Interviewer: The target is acyl carrier protein from a Cyclobacteriaceae bacterium: MSDISHFIQVKVADTLGVKPDEVNPDEEFMSLGLDSMHAIFLIDEIEKEYNVEINPHSFWEFPTINSFAGNLKKKLTK

The starting antibody Fv, numbered sequentially along each chain, is: VH: QVQLQQSGAELVKPGASVKLSCKASGYTSKHAIVYWVKQRPGQGLEWIGEIDPGNDDTNFNEKFKSKATLTVDKSSSTAYMQLSSLTSEDSAVYYCTRGRFFKYWGQGTLVTVSA VL: DIQMTQSPASLSVSVGETVTITCRASENVYFQVAWYQQKQGKSPQLLVYAASFLADGVPSRFSGSGSGTQYSLKINSLQSEDFGSYYCQHQYSYPYTFGGGTKLEIK

Predicted starting complex, target first:
Amino acid sequence: MSDISHFIQVKVADTLGVKPDEVNPDEEFMSLGLDSMHAIFLIDEIEKEYNVEINPHSFWEFPTINSFAGNLKKKLTK
Amino acid sequence: QVQLQQSGAELVKPGASVKLSCKASGYTSKHAIVYWVKQRPGQGLEWIGEIDPGNDDTNFNEKFKSKATLTVDKSSSTAYMQLSSLTSEDSAVYYCTRGRFFKYWGQGTLVTVSA
Amino acid sequence: DIQMTQSPASLSVSVGETVTITCRASENVYFQVAWYQQKQGKSPQLLVYAASFLADGVPSRFSGSGSGTQYSLKINSLQSEDFGSYYCQHQYSYPYTFGGGTKLEIK
């Protein structure tokens, strides 16, 4: 699991009130219990950490921790 | 605070092309996406497309995919939109924007296509 | 493509009144809705993002609400500087589309 995936997993776990290893990084965000308001705050944290802009639709286009992290890593290394 | 300065008004003939510019100041991330929006006189707004200056990835409204070409010059923090094969339907004000939910807007560039 | 059907198209009201402008999305946009104000001859300005969050510097008399396919912008106690055009937009999926606009005029 990438450093980006781990960062996001920790933030999702904080939001849900669980431990990071209880968060399946291949489960869809909404299936994990995140709502659209959580998505806005999560995206804010990611933008701050990696100094990037993330389209609002990305949460739905890349709807798992691993898929979101993979897309972000591709964006950052190109 | 980001400021977006767009190029001046254009008066052009049908069939020509025009290249509009959008220069950012107040410094943003190299991955700060530039969006382009069309507004015809007395009408609403249309999203044209966007470009990520960090990797040159683009996404377009299908309506504009053959009309608009988006590029960036990273060294000058300037984004460009070229509009090709101009017709009277292309007469509009064109805005550049940056930021999630189009937080920052340029002042707009009026393009008038006239015979 | 997701359509945003905005109403009313125009509204004539007095300073101090309360106004509600609505947008109906043709499918669920999951709160990914923005509202913009455009004064005559000026660029649009972001008022509300993610359905209910006020952009920086926007007075608290503005509020956004909604869910699913139905979203609203409310302006309490209108001020003279609030007259102009208002647009909703979704950013849930490509293409991002705008509502047709609401022209807010002084009565």
């Amino acid at each position: 699991m990438s450093d980006i995936s781990h960062f996001i997993q920790v933030k999702v776990a904080d939001t849900l009130g669980v431990k990071p290893d209880e968060v399946n990084p291949d489960e869809e965000f909404m299936s994990l219990g995140l709502d659209s308001m959580h998505a806005i705050f999560l995206i804010d944290e990611i933008e701050k950490e990696y100094n990037v802009e993330i389209n609002p639709h990305s949460f739905w286009e890349f709807p798992t921790i691993n898929s979101f992290a993979g897309n972000l890593k591709k964006k950052l290394t190109k | 605070q980001v400021q977006l300065q767009q190029s001046g008004a254009e008066l052009v003939k049908p069939g020509a092309s025009v290249k509009l510019s959008c220069k950012a100041s107040g410094y943003t991330s190299k991955h700060a996406i530039v969006y382009w929006v069309k507004q015809r006189p007395g009408q609403g707004l249309e999203w044209i497309g966007e470009i990520d200056p960090g990797n040159d990835d683009t996404n377009f409204n299908e309506k504009f995919k053959s009309k608009a070409t988006l590029t960036v010059d990273k060294s000058s923090s300037t984004a460009y939109m070229q509009l090709s094969s101009l017709t009277s339907e292309d007469s509009a004000v064109y805005y550049c924007t940056r930021g999630r939910f189009f937080k920052y807007w340029g002042q707009g560039t009026l393009v008038t296509v006239s015979a | 493509d997701i359509q945003m059907t905005q109403s009313p198209a125009s509204l004539s009201v007095s300073v101090g009144e309360t106004v509600t402008i609505t947008c109906r999305a043709s499918e669920n946009v999951y709160f990914q809705v923005a509202w913009y104000q455009q004064k005559q001859g000026k660029s649009p300005q972001l008022l509300v993002y993610a359905a209910s969050f006020l952009a920086d510097g926007v007075p608290s008399r503005f509020s956004g609400s909604g869910s699913g396919t139905q979203y609203s912008l409310k302006i309490n106690s209108l001020q003279s500087e609030d007259f102009g055009s208002y647009y909703c937009q979704h950013q849930y999926s490509y293409p991002y589309t705008f509502g047709g606009g609401t022209k807010l005029e002084i009565k």

Designer: Every structure here is predicted, and every binding outcome is inferred from those models rather than measured.

Interviewer: Round one pairs H:I33T in the heavy chain's CDR-H1 with L:S93R in the light chain's CDR-L3. What happens?

Designer: The pair is predicted to impair binding, so the start remains the working design. H:Thr33 keeps the backbone hydrogen bond to Glu53 (target residues carry no prefix) but loses isoleucine's packing there, and H:Tyr35 also lets go of Glu53. L:Arg93, like the serine, only grazes His57.

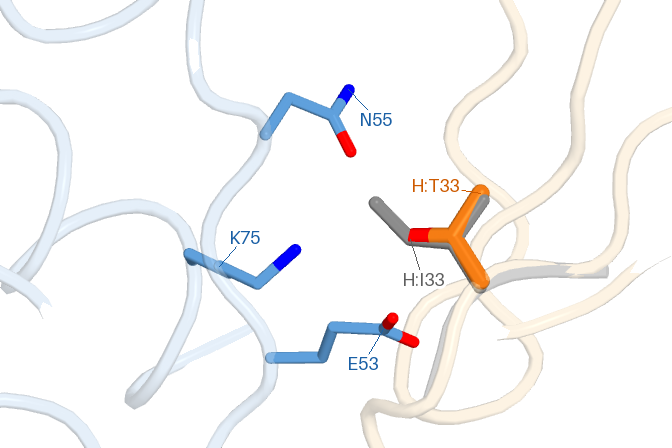
H:I33T is shown near Glu53, Asn55 and Lys75, with the old side chain gray, the new one orange and target residues blue. Here and below, any dashes link polar atoms that lie close in one sampled model; the text counts only contacts that most of the models share.

Interviewer: What about H:G99A in CDR-H3?

Designer: It is expected to reduce affinity. The backbone bond to Glu53 survives and H:Tyr27 gains a bond to Asn51, but H:Ile33 and H:Tyr35 stop packing against Glu53. The added methyl may disturb their fit.

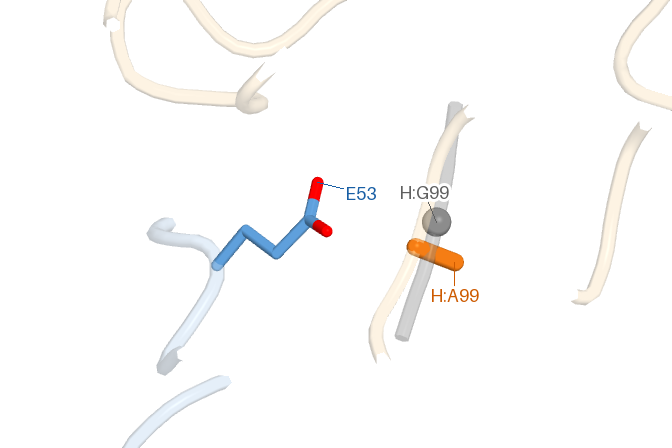
H:G99A is shown beside Glu53.

Interviewer: And H:E50T in CDR-H2 with L:Y92L in CDR-L3?

Designer: The modelled interface deteriorates sharply. In the working design, H:Glu50 hydrogen-bonds to Asn55 and L:Tyr92 rests against Trp60. The variant cannot be placed reliably on the target, so its contacts offer no explanation.

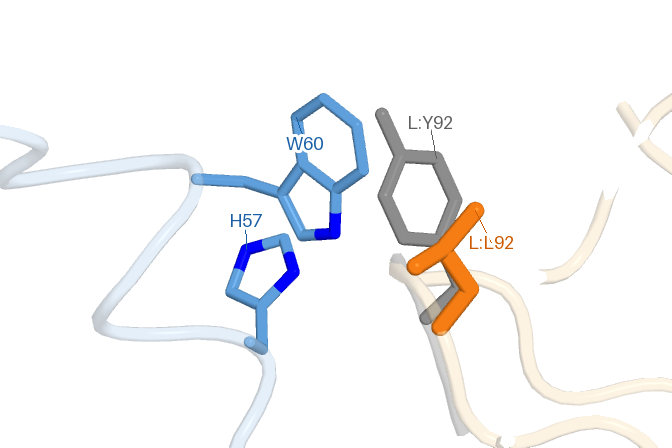
L:Y92L appears with His57 and Trp60.

Interviewer: Round four combines L:Y92F and L:Y96E, both in CDR-L3.

Designer: That is expected to be a weaker binder. L:Phe92 still lies against Trp60, but L:Glu96 loses the tyrosine's hydrogen bond to His57, and heavy-chain contacts with Glu53, Ile54 and Asn55 drop away. The shorter, charged glutamate seems the likelier cause.

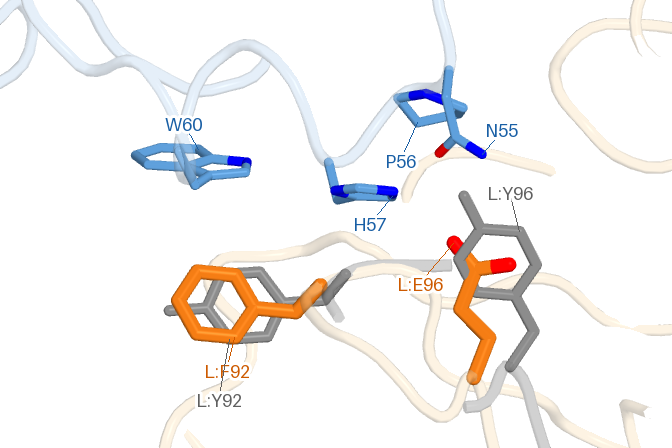
L:Y96E and L:Y92F are drawn with Asn55, Pro56, His57 and Trp60.

Interviewer: How do H:I33L and H:E50S fare together?

Designer: They are predicted to be strongly deleterious. The original residues hold Glu53 and Asn55, and no trustworthy complex emerges after the swap. Both rounds replacing H:Glu50 go badly, though each includes another edit that could be responsible.

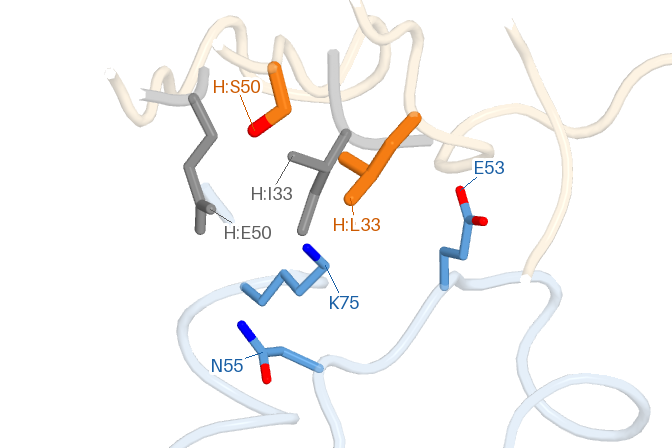
H:I33L and H:E50S appear near Glu53, Asn55 and Lys75.

Interviewer: What of H:Y35L in CDR-H1 with H:N55P in CDR-H2?

Designer: A much weaker binder is expected, again with uncertain placement. Leucine cannot supply H:Tyr35's hydrogen bonds to the target's Glu53 and Asn55, while proline may distort the loop where H:Asn55 meets Lys78. Either could matter.

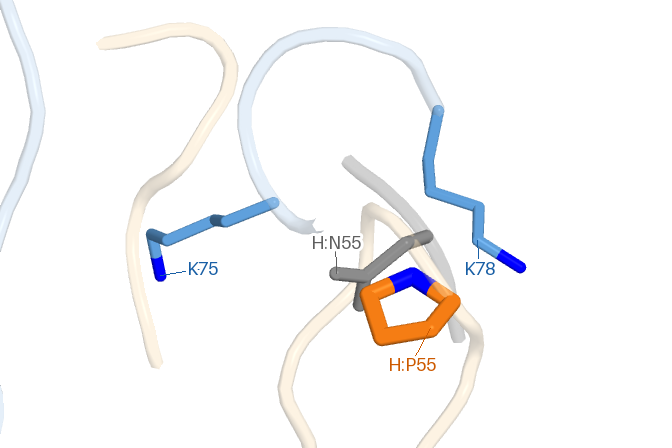
H:N55P is shown with Lys75 and Lys78.

Interviewer: And H:F101L alone, in CDR-H3?

Designer: It is predicted to impair binding severely. H:Phe101 covers the nonpolar Ile40 and Pro56, whereas the leucine variant finds no dependable binding arrangement. Hydrophobicity alone seems insufficient; the ring's size and shape probably count.

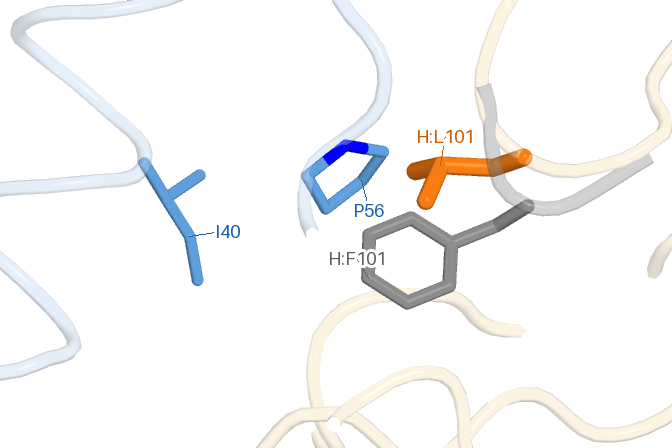
H:F101L is drawn beside Ile40 and Pro56.

Interviewer: Round eight brings L:Q32L in CDR-L1 together with L:Y92F.

Designer: The modelled interface improves greatly, and both edits enter the working design. L:Gln32 packs only against Trp60, while L:Leu32 also reaches Pro56 and His57. L:Phe92 keeps its Trp60 contact. Leucine plausibly suits this cluster of rings better than a polar amide, although its effect is not isolated. The gain comes despite losing hydrogen bonds from H:Glu50 to Asn55 and from H:Gly99 to Glu53.

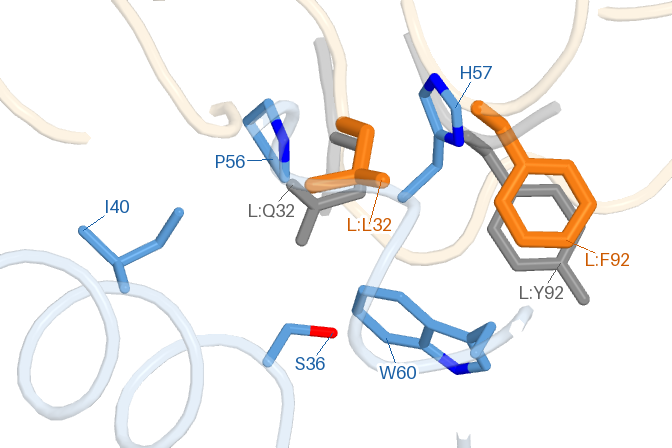
L:Q32L and L:Y92F appear with Ser36, Ile40, Pro56, His57 and Trp60.

Interviewer: On that background, what does H:G99A do alongside L:Y30G in CDR-L1?

Designer: The combination is expected to reduce affinity. L:Gly30 gives up the tyrosine's packing against Trp60 and the backbone bond to Ser36. H:Ala99, like the glycine, hardly meets Glu53, and H:Phe101 loses Ile40. Since alanine is unfavorable in round two, both edits may contribute.

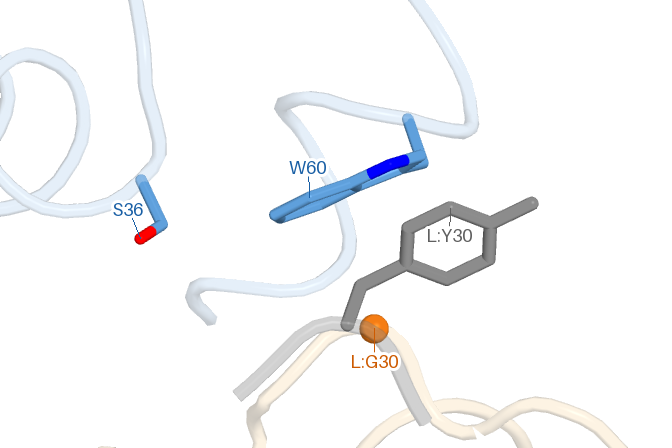
L:Y30G is shown near Ser36 and Trp60.

Interviewer: How about H:I33E?

Designer: It is predicted to be deleterious. H:Glu33 gains a salt bridge to Lys75 but puts negative charge beside Glu53, replacing isoleucine's packing and backbone bond. Neighbors pick up contacts with Glu53, while H:Tyr35 loses its bond there. Repulsion and lost packing probably outweigh the gains.

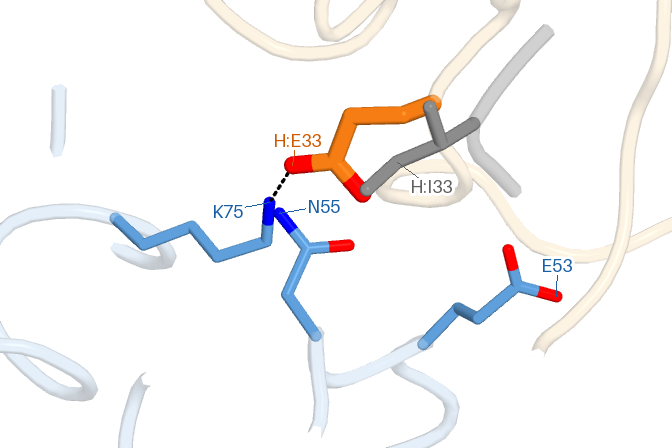
H:I33E is drawn with Glu53, Asn55 and Lys75.

Interviewer: And H:H31L, in the same loop?

Designer: The modelled interface deteriorates. H:His31 lies against both Val52 and Lys75, but leucine keeps only Val52, and packing against Asn51 and Glu47 is lost elsewhere. The flat, polar ring may fit this partly charged surface better.

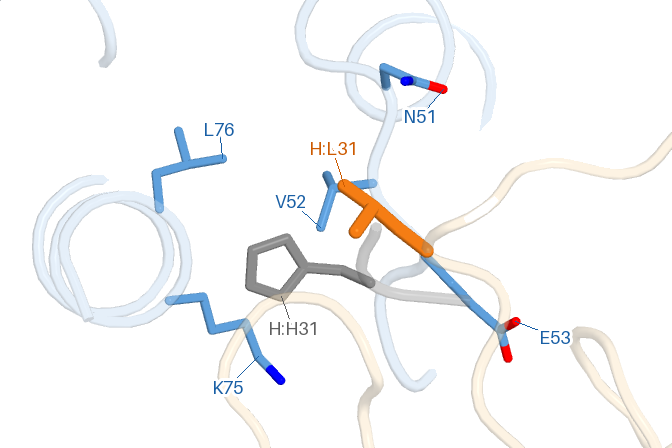
H:H31L appears among Asn51, Val52, Glu53, Lys75 and Leu76.

Interviewer: Round twelve joins H:F101H with the framework edit L:Y49S.

Designer: These are expected to reduce affinity greatly. H:His101 does not sustain phenylalanine's contacts with Ile40 and Pro56, and L:Ser49 loses the tyrosine's faint touch on Ile40. Other light-chain contacts shift from His57 toward Met37 and Ile40. A polar ring probably suits this patch poorly, though the serine may share the blame.

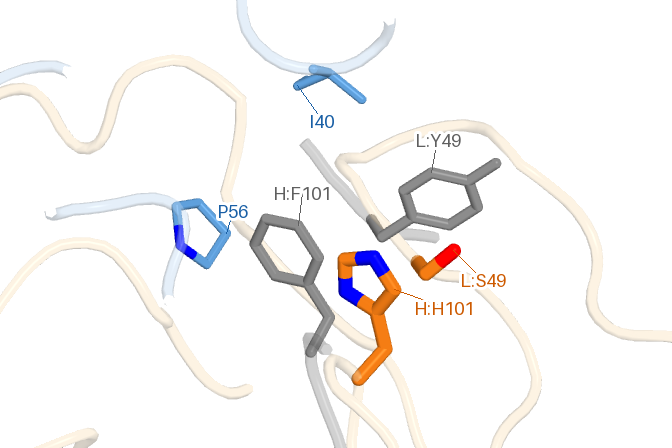
H:F101H and L:Y49S are shown with Ile40 and Pro56.

Interviewer: What does L:Y96E do by itself?

Designer: It is predicted to be highly deleterious. In this working design, L:Tyr96 hydrogen-bonds to Asn55 and His57 and packs against the latter. Glutamate scarcely reaches either, and L:Leu32 loses His57 too. That supports the suspicion from round four.

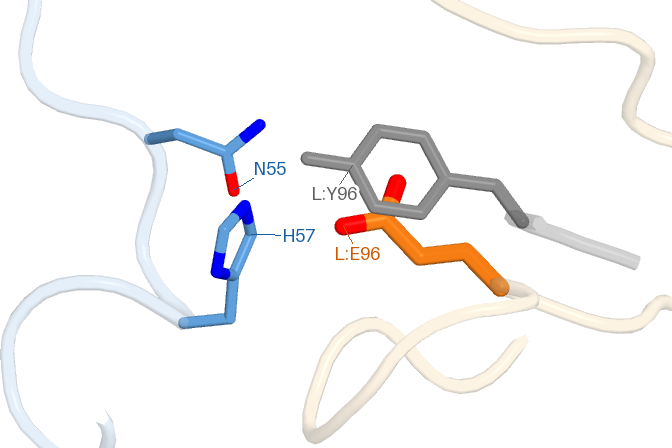
L:Y96E is drawn beside Asn55 and His57.

Interviewer: And L:F53L in CDR-L2?

Designer: That is predicted to be neutral, and the working design keeps phenylalanine. Leucine retains the Met37 contact while losing Phe41, suggesting that this aromatic pairing adds little.

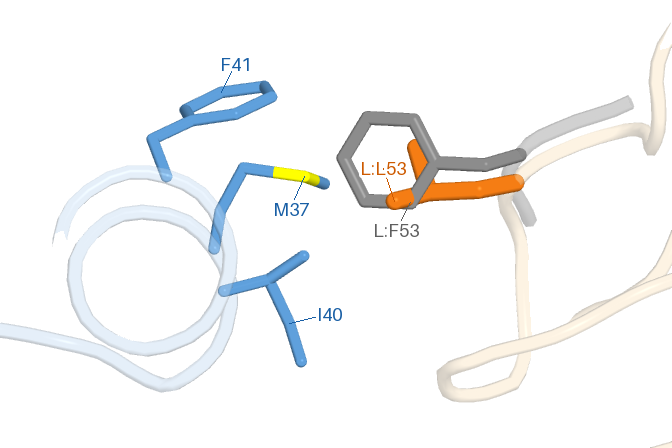
L:F53L appears with Met37, Ile40 and Phe41.

Interviewer: What about L:F31E in CDR-L1?

Designer: It is expected to enhance affinity and joins the working design. L:Phe31 merely rests against Ser36, whereas glutamate hydrogen-bonds to it, although L:Tyr30's backbone bond there disappears. A polar partner plausibly suits the small, polar serine better than a bulky hydrophobic ring.

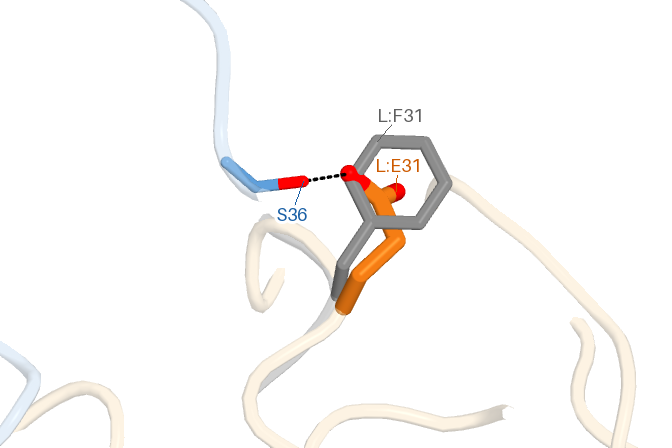
L:F31E is shown beside Ser36.

Interviewer: How does H:R100Y in CDR-H3 fare?

Designer: It is predicted to impair binding severely. Tyrosine still packs against Ile43, Glu47 and Pro56, but loses arginine's salt bridges to Asp44 and Glu47, its Ile54 contact and the backbone bond to Glu53. Bulk apparently cannot replace positive charge against this acidic helix.

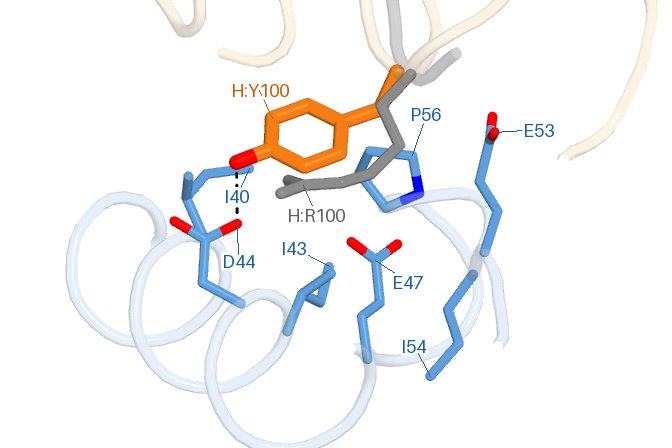
H:R100Y is drawn with Ile43, Asp44, Glu47, Glu53, Ile54 and Pro56.

Interviewer: Which design comes out best overall?

Designer: The one carrying L:F31E, L:Q32L and L:Y92F. Its interface is confidently modelled, and it is expected to be a much stronger binder than the start: VH: QVQLQQSGAELVKPGASVKLSCKASGYTSKHAIVYWVKQRPGQGLEWIGEIDPGNDDTNFNEKFKSKATLTVDKSSSTAYMQLSSLTSEDSAVYYCTRGRFFKYWGQGTLVTVSA VL: DIQMTQSPASLSVSVGETVTITCRASENVYELVAWYQQKQGKSPQLLVYAASFLADGVPSRFSGSGSGTQYSLKINSLQSEDFGSYYCQHQFSYPYTFGGGTKLEIK

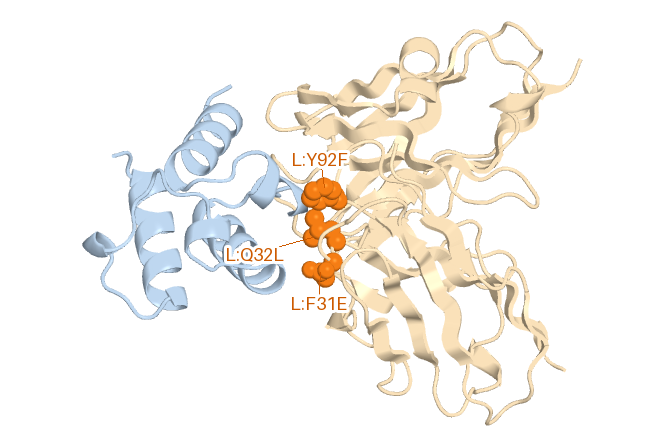
The whole final complex shows the target in pale blue and the binder in pale orange, with side chains that differ from the start as orange spheres.

Interviewer: So what does this target want from a binder?

Designer: The predictions favor a positive H:Arg100 against Asp44 and Glu47, a nonpolar aromatic H:Phe101 over Ile40 and Pro56, and L:Tyr96 hydrogen-bonding to Asn55 and His57. Around Trp60, they favor hydrophobic packing from L:Leu32 and L:Phe92 together, with L:Tyr30 retained. At Ser36, they prefer a hydrogen-bonding partner such as L:Glu31.

Along Val52 and Glu53, they favor keeping the ring of H:His31, the branched H:Ile33 and the tiny H:Gly99. H:Tyr35, H:Glu50 and H:Asn55 also look worth keeping, though that evidence comes only from paired edits. L:Phe53 tolerates leucine. The models disfavor negative charge beside Glu53, an uncharged replacement for H:Arg100, and smaller side chains in place of H:Phe101 or L:Tyr96.